Researcher: The target is a DUF4258 domain-containing protein from Micromonosporaceae: MPELWPEGTEWDDGNFGHATAHGISADEIDQVIANGPVYRRNKRGRSADYLALGTTDGGRRVVVAVEWRPATRRVRPITAWEEGQ

The starting antibody Fv, numbered sequentially along each chain, is: VH: DVQLQESGPSLVKPSQTLSLTCSVTGDSITSDFWSWIRKFPGNRLEYMGYVSYKGATRYNPSLKSRISITRDTSKNQYYLDLNSVTTEDTATYYCANGDKGYWGQGTLVTVSA VL: DIVLTQSPATLSVTPGNSVSLSCRASQSVSDFLHWYQQKSHESPRLLIKYATQSMSGIPSRFSGSGSGTDFTLSINSVETEDFGMYFCQQNKNPPYTFGGGTKLEIK

In silico complex, binder last:
Amino acid sequence: MPELWPEGTEWDDGNFGHATAHGISADEIDQVIANGPVYRRNKRGRSADYLALGTTDGGRRVVVAVEWRPATRRVRPITAWEEGQ
Amino acid sequence: DVQLQESGPSLVKPSQTLSLTCSVTGDSITSDFWSWIRKFPGNRLEYMGYVSYKGATRYNPSLKSRISITRDTSKNQYYLDLNSVTTEDTATYYCANGDKGYWGQGTLVTVSA
Amino acid sequence: DIVLTQSPATLSVTPGNSVSLSCRASQSVSDFLHWYQQKSHESPRLLIKYATQSMSGIPSRFSGSGSGTDFTLSINSVETEDFGMYFCQQNKNPPYTFGGGTKLEIK
């Protein structure tokens, strides 16, 4: 069971467009990560290491696929989508 | 819809600062990431750095402390300053948003005595 | 730094034939690999983002494939307007890097 205690998200020119492409904003992704989501390991061979399952401040249920960045102790969002629609 | 346009001098002397402006129309610079990329003679491209939607910057380490990228959100412009230039900084300079595929027309800057 | 090695350096082709351009990364970039076309005196044009996603307005004869370290840009039935330089670019890890390019020229 992965225990990720990230200090926040990491946004850069490489992930911003990819992660926000499915109607979940960067601010909403930040909220999901800040609100203490449940982490699951992603499937082997995927670009993102983990899935973060949580909620936005507005109550949207969201899955965020993330890379773990141990040097900065942050997660780098790769993609996100709303669950339960 | 979205257009980027570089402006600035085409000739800079060695040891001076190269300063360029990117004017963005059709989108707000506070909504996305905006970058500077240069192309050397011989078709080599170098990603120089970016300014984020919140104003944070990241620079290519190859430019060390010589580079600064800033912005003016009221003018919807962002800027490149490259200090202590040498002839090896001669290149065509582009401003860009890579994910959306927006590029300026490019401006050739020659560094020569 | 992640090195992107493009091959061949020059590719001569008769219009109507199909070609494949290779980009190999020195370490995995996942699908954070993008393809640009640049013709003489023009800005780079983004063709394919994230290895396989064609940009709006790009002719269907262009397609991208691969992930990890090995990537291919395919051009089916090359047209005369396709000649020029092709670059791959990665934005998985800073510093973001470009390949050295492949020149596509008429045979």

Modeller: The structures here are computed rather than measured, so every effect on binding is a prediction.

Researcher: The first trial pairs heavy F33Y with heavy D99N. The phenylalanine rests against target W11, D12, D13 and F16, the aspartate against target G17. What happens?

Modeller: Predicted affinity is essentially unchanged, so the starting design remains the reference, the best so far and the basis for the next trial. Both positions keep their contacts, and the tyrosine adds a hydrogen bond to the target D12 backbone without evident benefit.

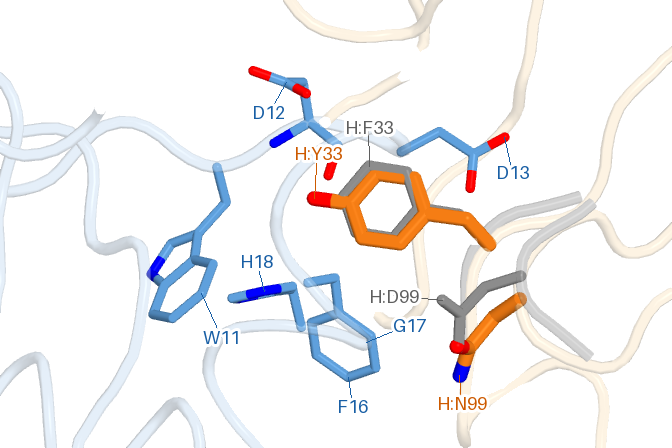
Heavy F33Y and D99N, with old side chains gray, new ones orange and target residues, including D12, F16 and G17, blue. These views use one predicted model apiece and draw its polar contacts as dashes; the text counts only contacts that most of the models share.

Researcher: What about heavy Y50V and Y53H? Heavy Y50 lies against target D12 and D13, and heavy Y53 against target F16.

Modeller: Predicted affinity decreases. The histidine still meets target F16, but the valine reaches only target D13. Smaller side chains may cover this surface less well.

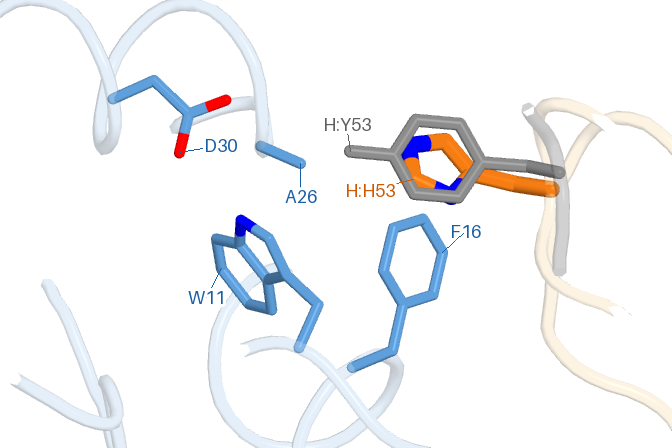
Heavy Y53H with target W11, F16, A26 and D30.

Researcher: Next are heavy D99G, at the contact with target G17, and light F32Y, whose phenylalanine touches target G14 and I78.

Modeller: Predicted affinity decreases sharply. No reliable binding arrangement emerges, so there are no contacts to explain the loss.

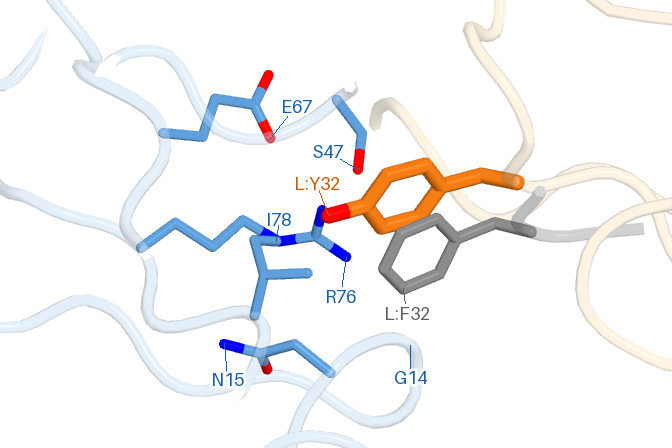
Light F32Y with target G14, S47, E67 and I78.

Researcher: Suppose heavy D99G comes with light Y96S instead. That tyrosine hydrogen-bonds to target D12 and the backbone of target D13 and G14.

Modeller: Predicted affinity holds about level, and the reference stays. Neither new residue keeps a steady hold on the target, so the contacts don't explain this tolerance. It does cast suspicion on light F32Y in the previous trial.

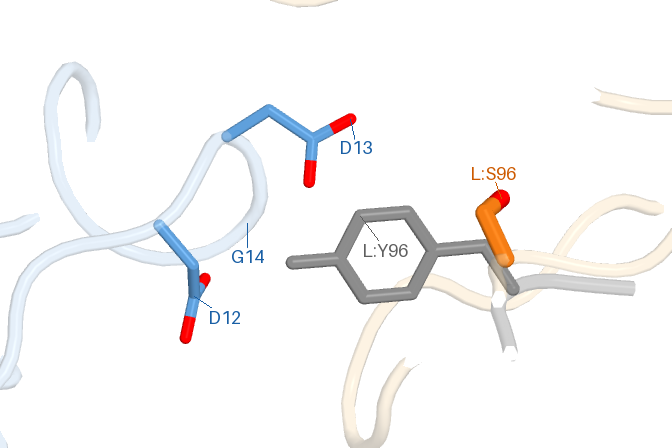
Light Y96S with target D12, D13 and G14.

Researcher: How do heavy F33L and Y50F fare? Both original rings touch target D12 and D13, and heavy F33 also meets target W11 and F16.

Modeller: They decrease predicted affinity. The leucine loses target W11 and the new phenylalanine loses target D13. That lost packing may outweigh new hydrogen bonds from heavy S35 to target D13 and heavy Y53 to target D30.

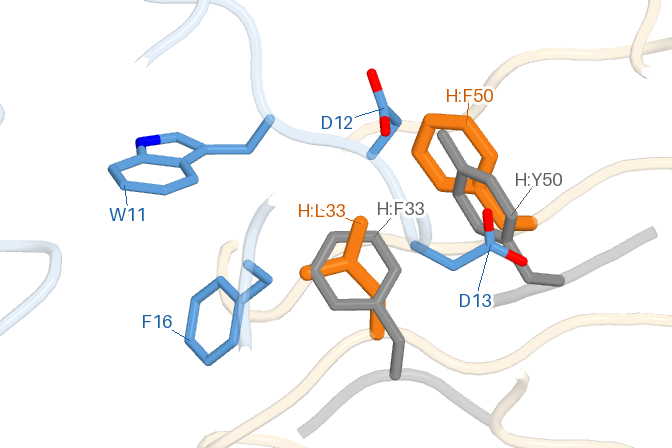
Heavy F33L and Y50F with target W11, D12, D13 and F16.

Researcher: And light D31E with light Y50W? The aspartate only grazes target H18 and S47, while the tyrosine leans on target H18 and hydrogen-bonds to its backbone.

Modeller: Predicted affinity increases, and both mutations enter the reference. Light E31 hydrogen-bonds to target H18, while light W50 gives up the backbone bond but spans target G17, H18 and A21. The longer acid, the broader ring or both may be responsible.

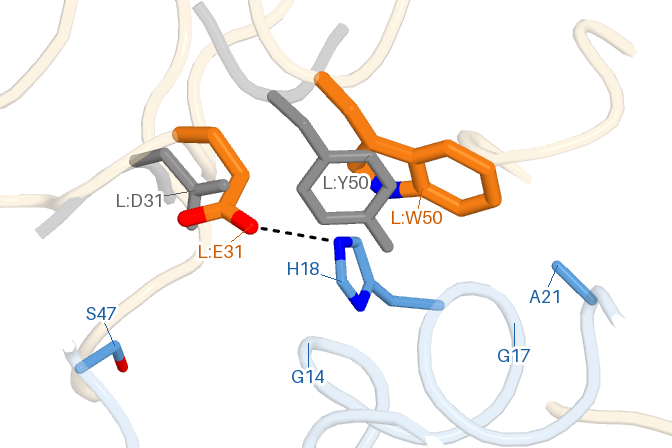
Light Y50W and D31E with target G17, H18, A21 and S47.

Researcher: Now take heavy Y53W and light N93L. The tyrosine sits against target F16, and the asparagine by now just brushes target R69.

Modeller: There is a large decrease in predicted affinity. The antibody shifts, putting the tryptophan against target E7 and G8, while the leucine finds no lasting contact. Perhaps the bulkier ring doesn't fit beside target F16.

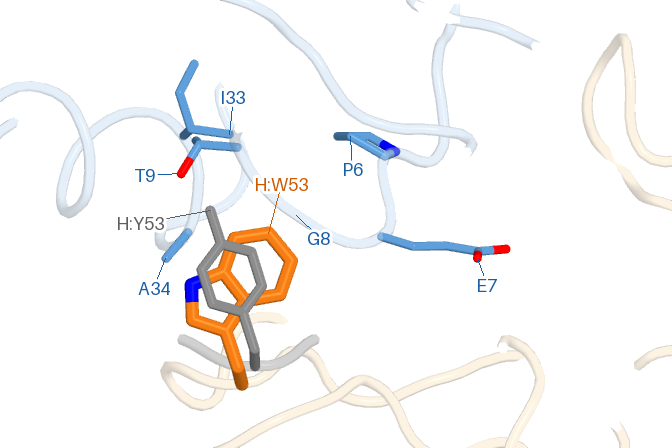
Heavy Y53W near target E7 and G8, with the old binder laid onto the new pose.

Researcher: What of heavy K54R and light F32M? The lysine skims target D27 and D30, and the phenylalanine touches target G14, H18 and I78.

Modeller: Predicted affinity decreases. The arginine forms a salt bridge with target D27, but the methionine keeps only target I78, and light E31 loses its bond to target H18. A looser fit around that histidine is a plausible cause.

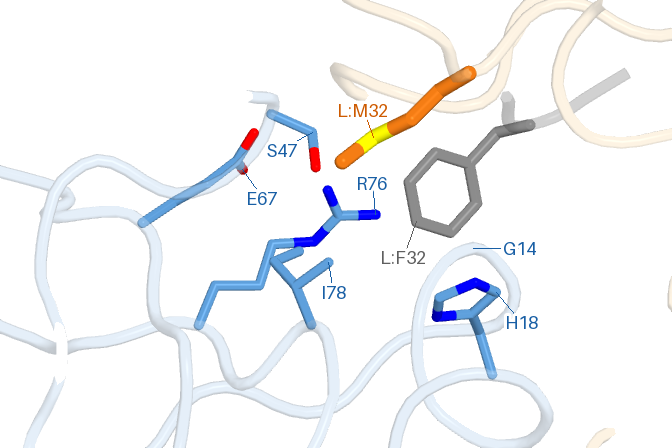
Light F32M with target G14, H18 and I78.

Researcher: The next trial combines light F32Y, at that same phenylalanine, with light W50Y, reverting the ring over target G17, H18 and A21.

Modeller: Predicted affinity decreases steeply, and the antibody cannot be placed with confidence. The starting design accommodates light Y50, so light F32Y is the likelier culprit, possibly because its hydroxyl lacks room.

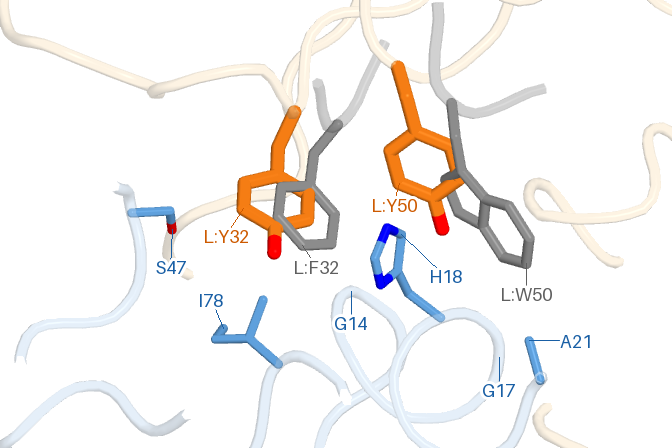
Light F32Y and W50Y with target G14, G17, H18, A21 and I78.

Researcher: What follows from heavy R58E and D99N? The arginine hardly reaches target E10, and the aspartate now only grazes target G17 and H18.

Modeller: An increase in predicted affinity makes this the reference. Heavy N99 settles against target G17, while heavy E58 has no persistent target contact. Removing a negative charge near target D13 could help, but heavy D99N brings no gain alongside heavy F33Y, so the cause is unclear.

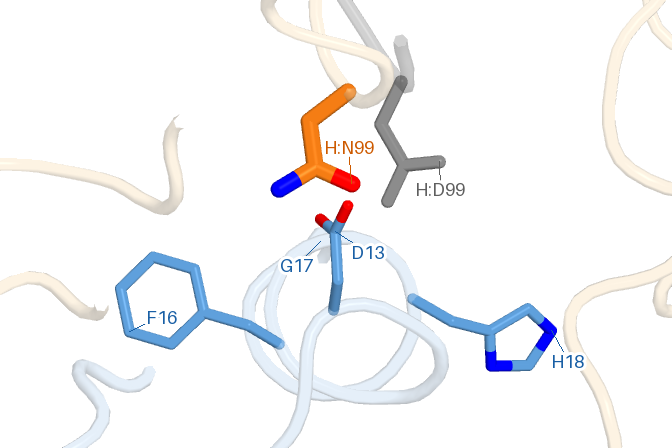
Heavy D99N with target D13, F16, G17 and H18.

Researcher: Consider light F32Y with light N91G. The phenylalanine touches target H18 and I78; the asparagine touches target G14 and hydrogen-bonds to the target D13 backbone.

Modeller: Predicted affinity decreases greatly. The tyrosine retains only target I78, the glycine makes just a backbone hydrogen bond to target R76, and light E31 lets go of target H18. Losses at either position could contribute.

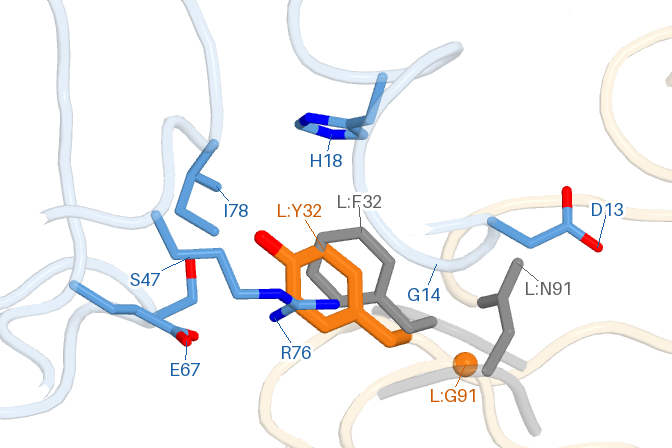
Light F32Y and N91G with target D13, G14, H18, R76 and I78.

Researcher: How about heavy D32G and light Y96F? The aspartate rests on target F16, and the tyrosine hydrogen-bonds along target D12 to G14.

Modeller: The pair decreases predicted affinity. The glycine scarcely reaches target F16, and the phenylalanine touches target D13 and G14 without hydrogen bonds. Since serine is tolerated at light 96, the trouble may be a ring covering polar groups without bonding to them, or the lost heavy-chain packing.

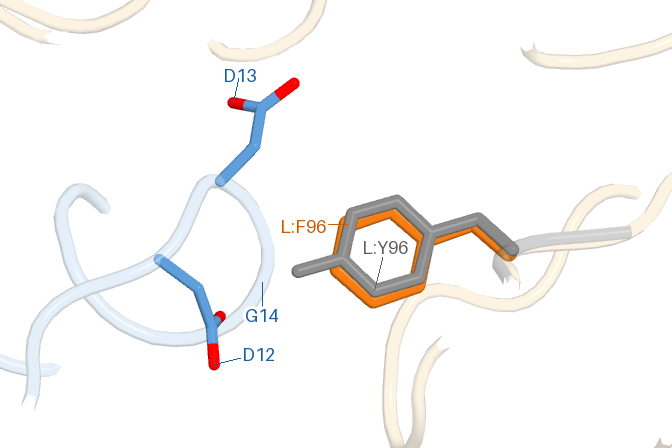
Light Y96F with target D12, D13 and G14.

Researcher: Then come heavy Y53F and N99L, replacing residues that touch target F16 and G17, respectively.

Modeller: Predicted affinity decreases markedly. The phenylalanine stays on target F16, but the leucine leaves target G17 and only brushes target D13. A greasy side chain beside that acid may be costly, as may the missing tyrosine hydroxyl.

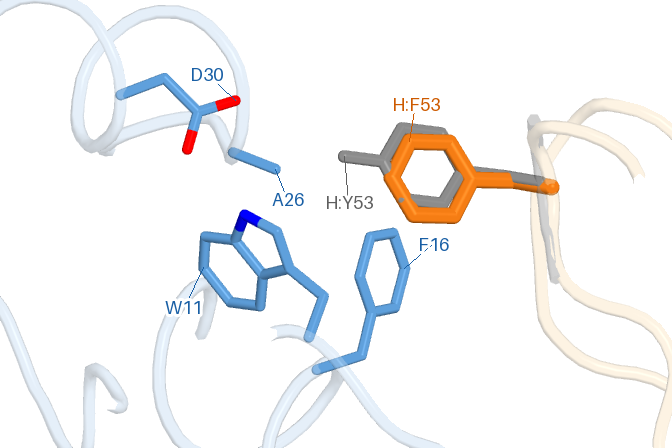
Heavy Y53F with target W11, F16, A26 and D30.

Researcher: What if light W50L accompanies light Y96F? The tryptophan covers target G17, H18 and A21, and the tyrosine bonds to the target's D12 to G14 loop.

Modeller: Here predicted affinity decreases. The leucine reaches only target H18, which loses its bond from light E31, and the phenylalanine lies along the loop without hydrogen bonds. Reduced coverage and unpaired polar groups could both matter.

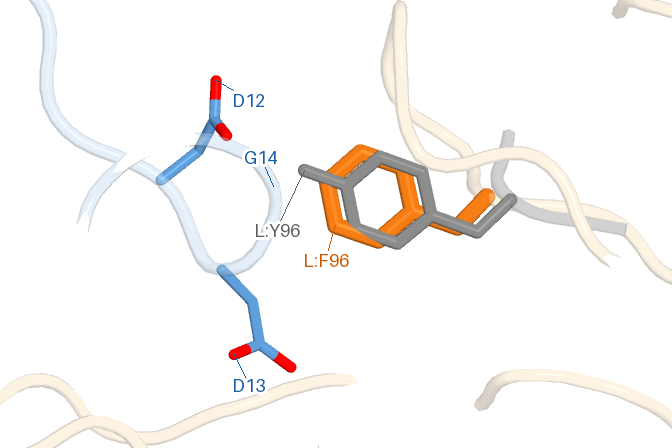
Light Y96F beside target D12, D13 and G14.

Researcher: And heavy S35Y with heavy Y53L? The serine is just within reach of target D13, while the tyrosine lies against target F16.

Modeller: The decrease in predicted affinity is large. Heavy Y35 and N99 hydrogen-bond to target D13, but heavy Y47 stops doing so, and heavy D32 ends up near that same acid. Charge repulsion may contribute, or leucine may be a poor substitute for the ring, although it still touches target F16.

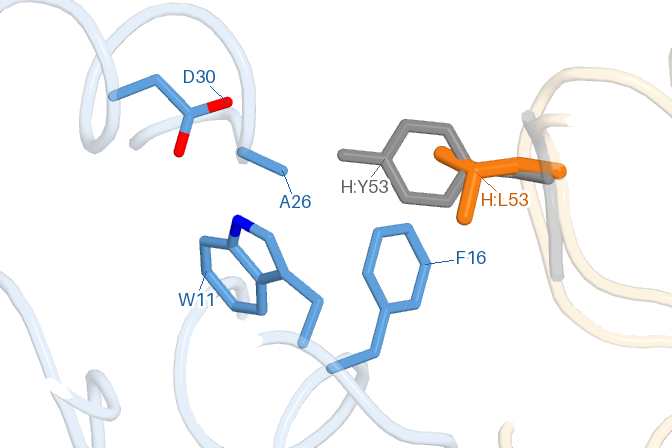
Heavy Y53L with target W11, F16, A26 and D30.

Researcher: What do heavy Y50L and light F32I do? The tyrosine contacts target D12 and D13, the phenylalanine target H18 and I78.

Modeller: They sharply decrease predicted affinity and leave no trustworthy pose to inspect. Branched side chains may be unable to stand in for these flat rings.

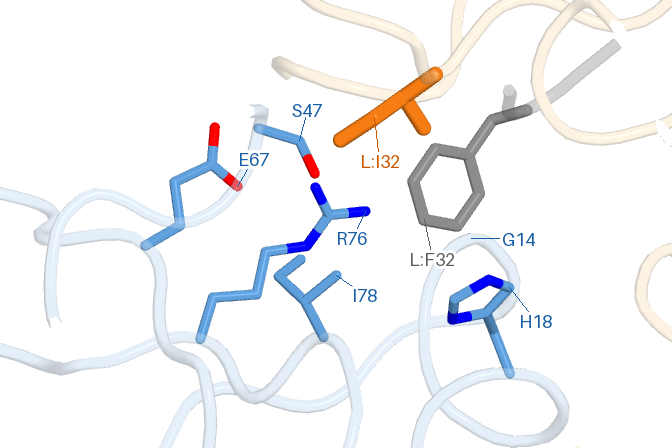
Light F32I with target G14, H18 and I78.

Researcher: Now take heavy G98I and light N91H. The glycine has no consistent target contact; the asparagine touches target G14 and bonds to the target D13 backbone.

Modeller: Predicted affinity increases, and both mutations join the reference. The histidine keeps the asparagine's contacts and adds packing and a side-chain hydrogen bond to target D13, which the isoleucine only grazes. Heavy S35 and N99 also bond to that aspartate as heavy Y47 releases it. A fuller set of partners for the carboxylate probably helps, though neither mutation can be credited alone.

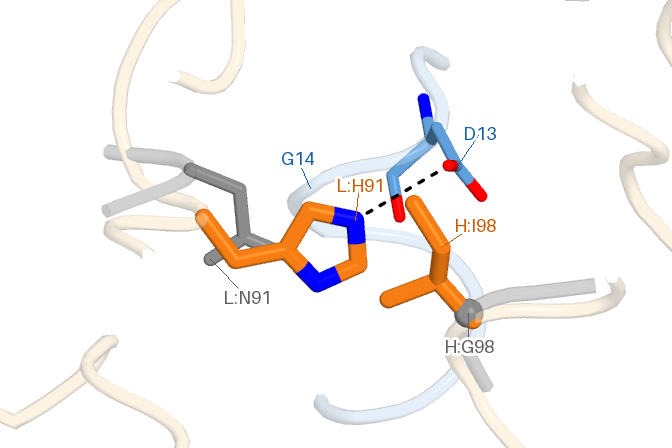
Light N91H and heavy G98I with target D13 and G14.

Researcher: Which design is best overall?

Modeller: This last reference, which carries heavy R58E, G98I and D99N and light D31E, Y50W and N91H. Its predicted affinity is far above that of the starting design, and its interface is modelled with confidence: VH: DVQLQESGPSLVKPSQTLSLTCSVTGDSITSDFWSWIRKFPGNRLEYMGYVSYKGATEYNPSLKSRISITRDTSKNQYYLDLNSVTTEDTATYYCANINKGYWGQGTLVTVSA VL: DIVLTQSPATLSVTPGNSVSLSCRASQSVSEFLHWYQQKSHESPRLLIKWATQSMSGIPSRFSGSGSGTDFTLSINSVETEDFGMYFCQQHKNPPYTFGGGTKLEIK

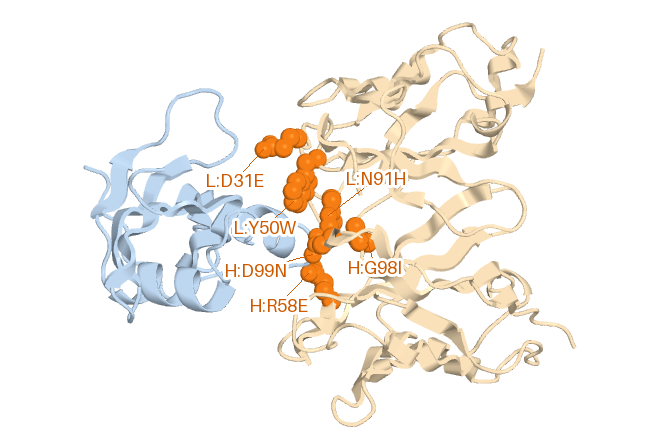
The final complex, with the target pale blue, the binder pale orange and side chains that differ from the start as orange spheres.

Researcher: So what does this target want from a binder?

Modeller: The predictions favor neutral hydrogen-bond donors around the target's acidic D12 to G14 loop: heavy S35 and N99, and light H91 and Y96. They also favor aromatic packing, with heavy F33 and Y50 on that loop, heavy F33 and Y53 on target F16, light F32 on target H18 and I78, and the broad light W50 across target G17, H18 and A21. Light E31 adds a hydrogen bond to target H18, heavy D32 rests on target F16, and light K92 forms a salt bridge with target E67.

They argue against replacing light F32, even with tyrosine, against replacing heavy Y50 or Y53, and against phenylalanine at light 96 or leucine at heavy 99. Because the mutations come in pairs, these preferences are inferences, firmest where several different pairings agree.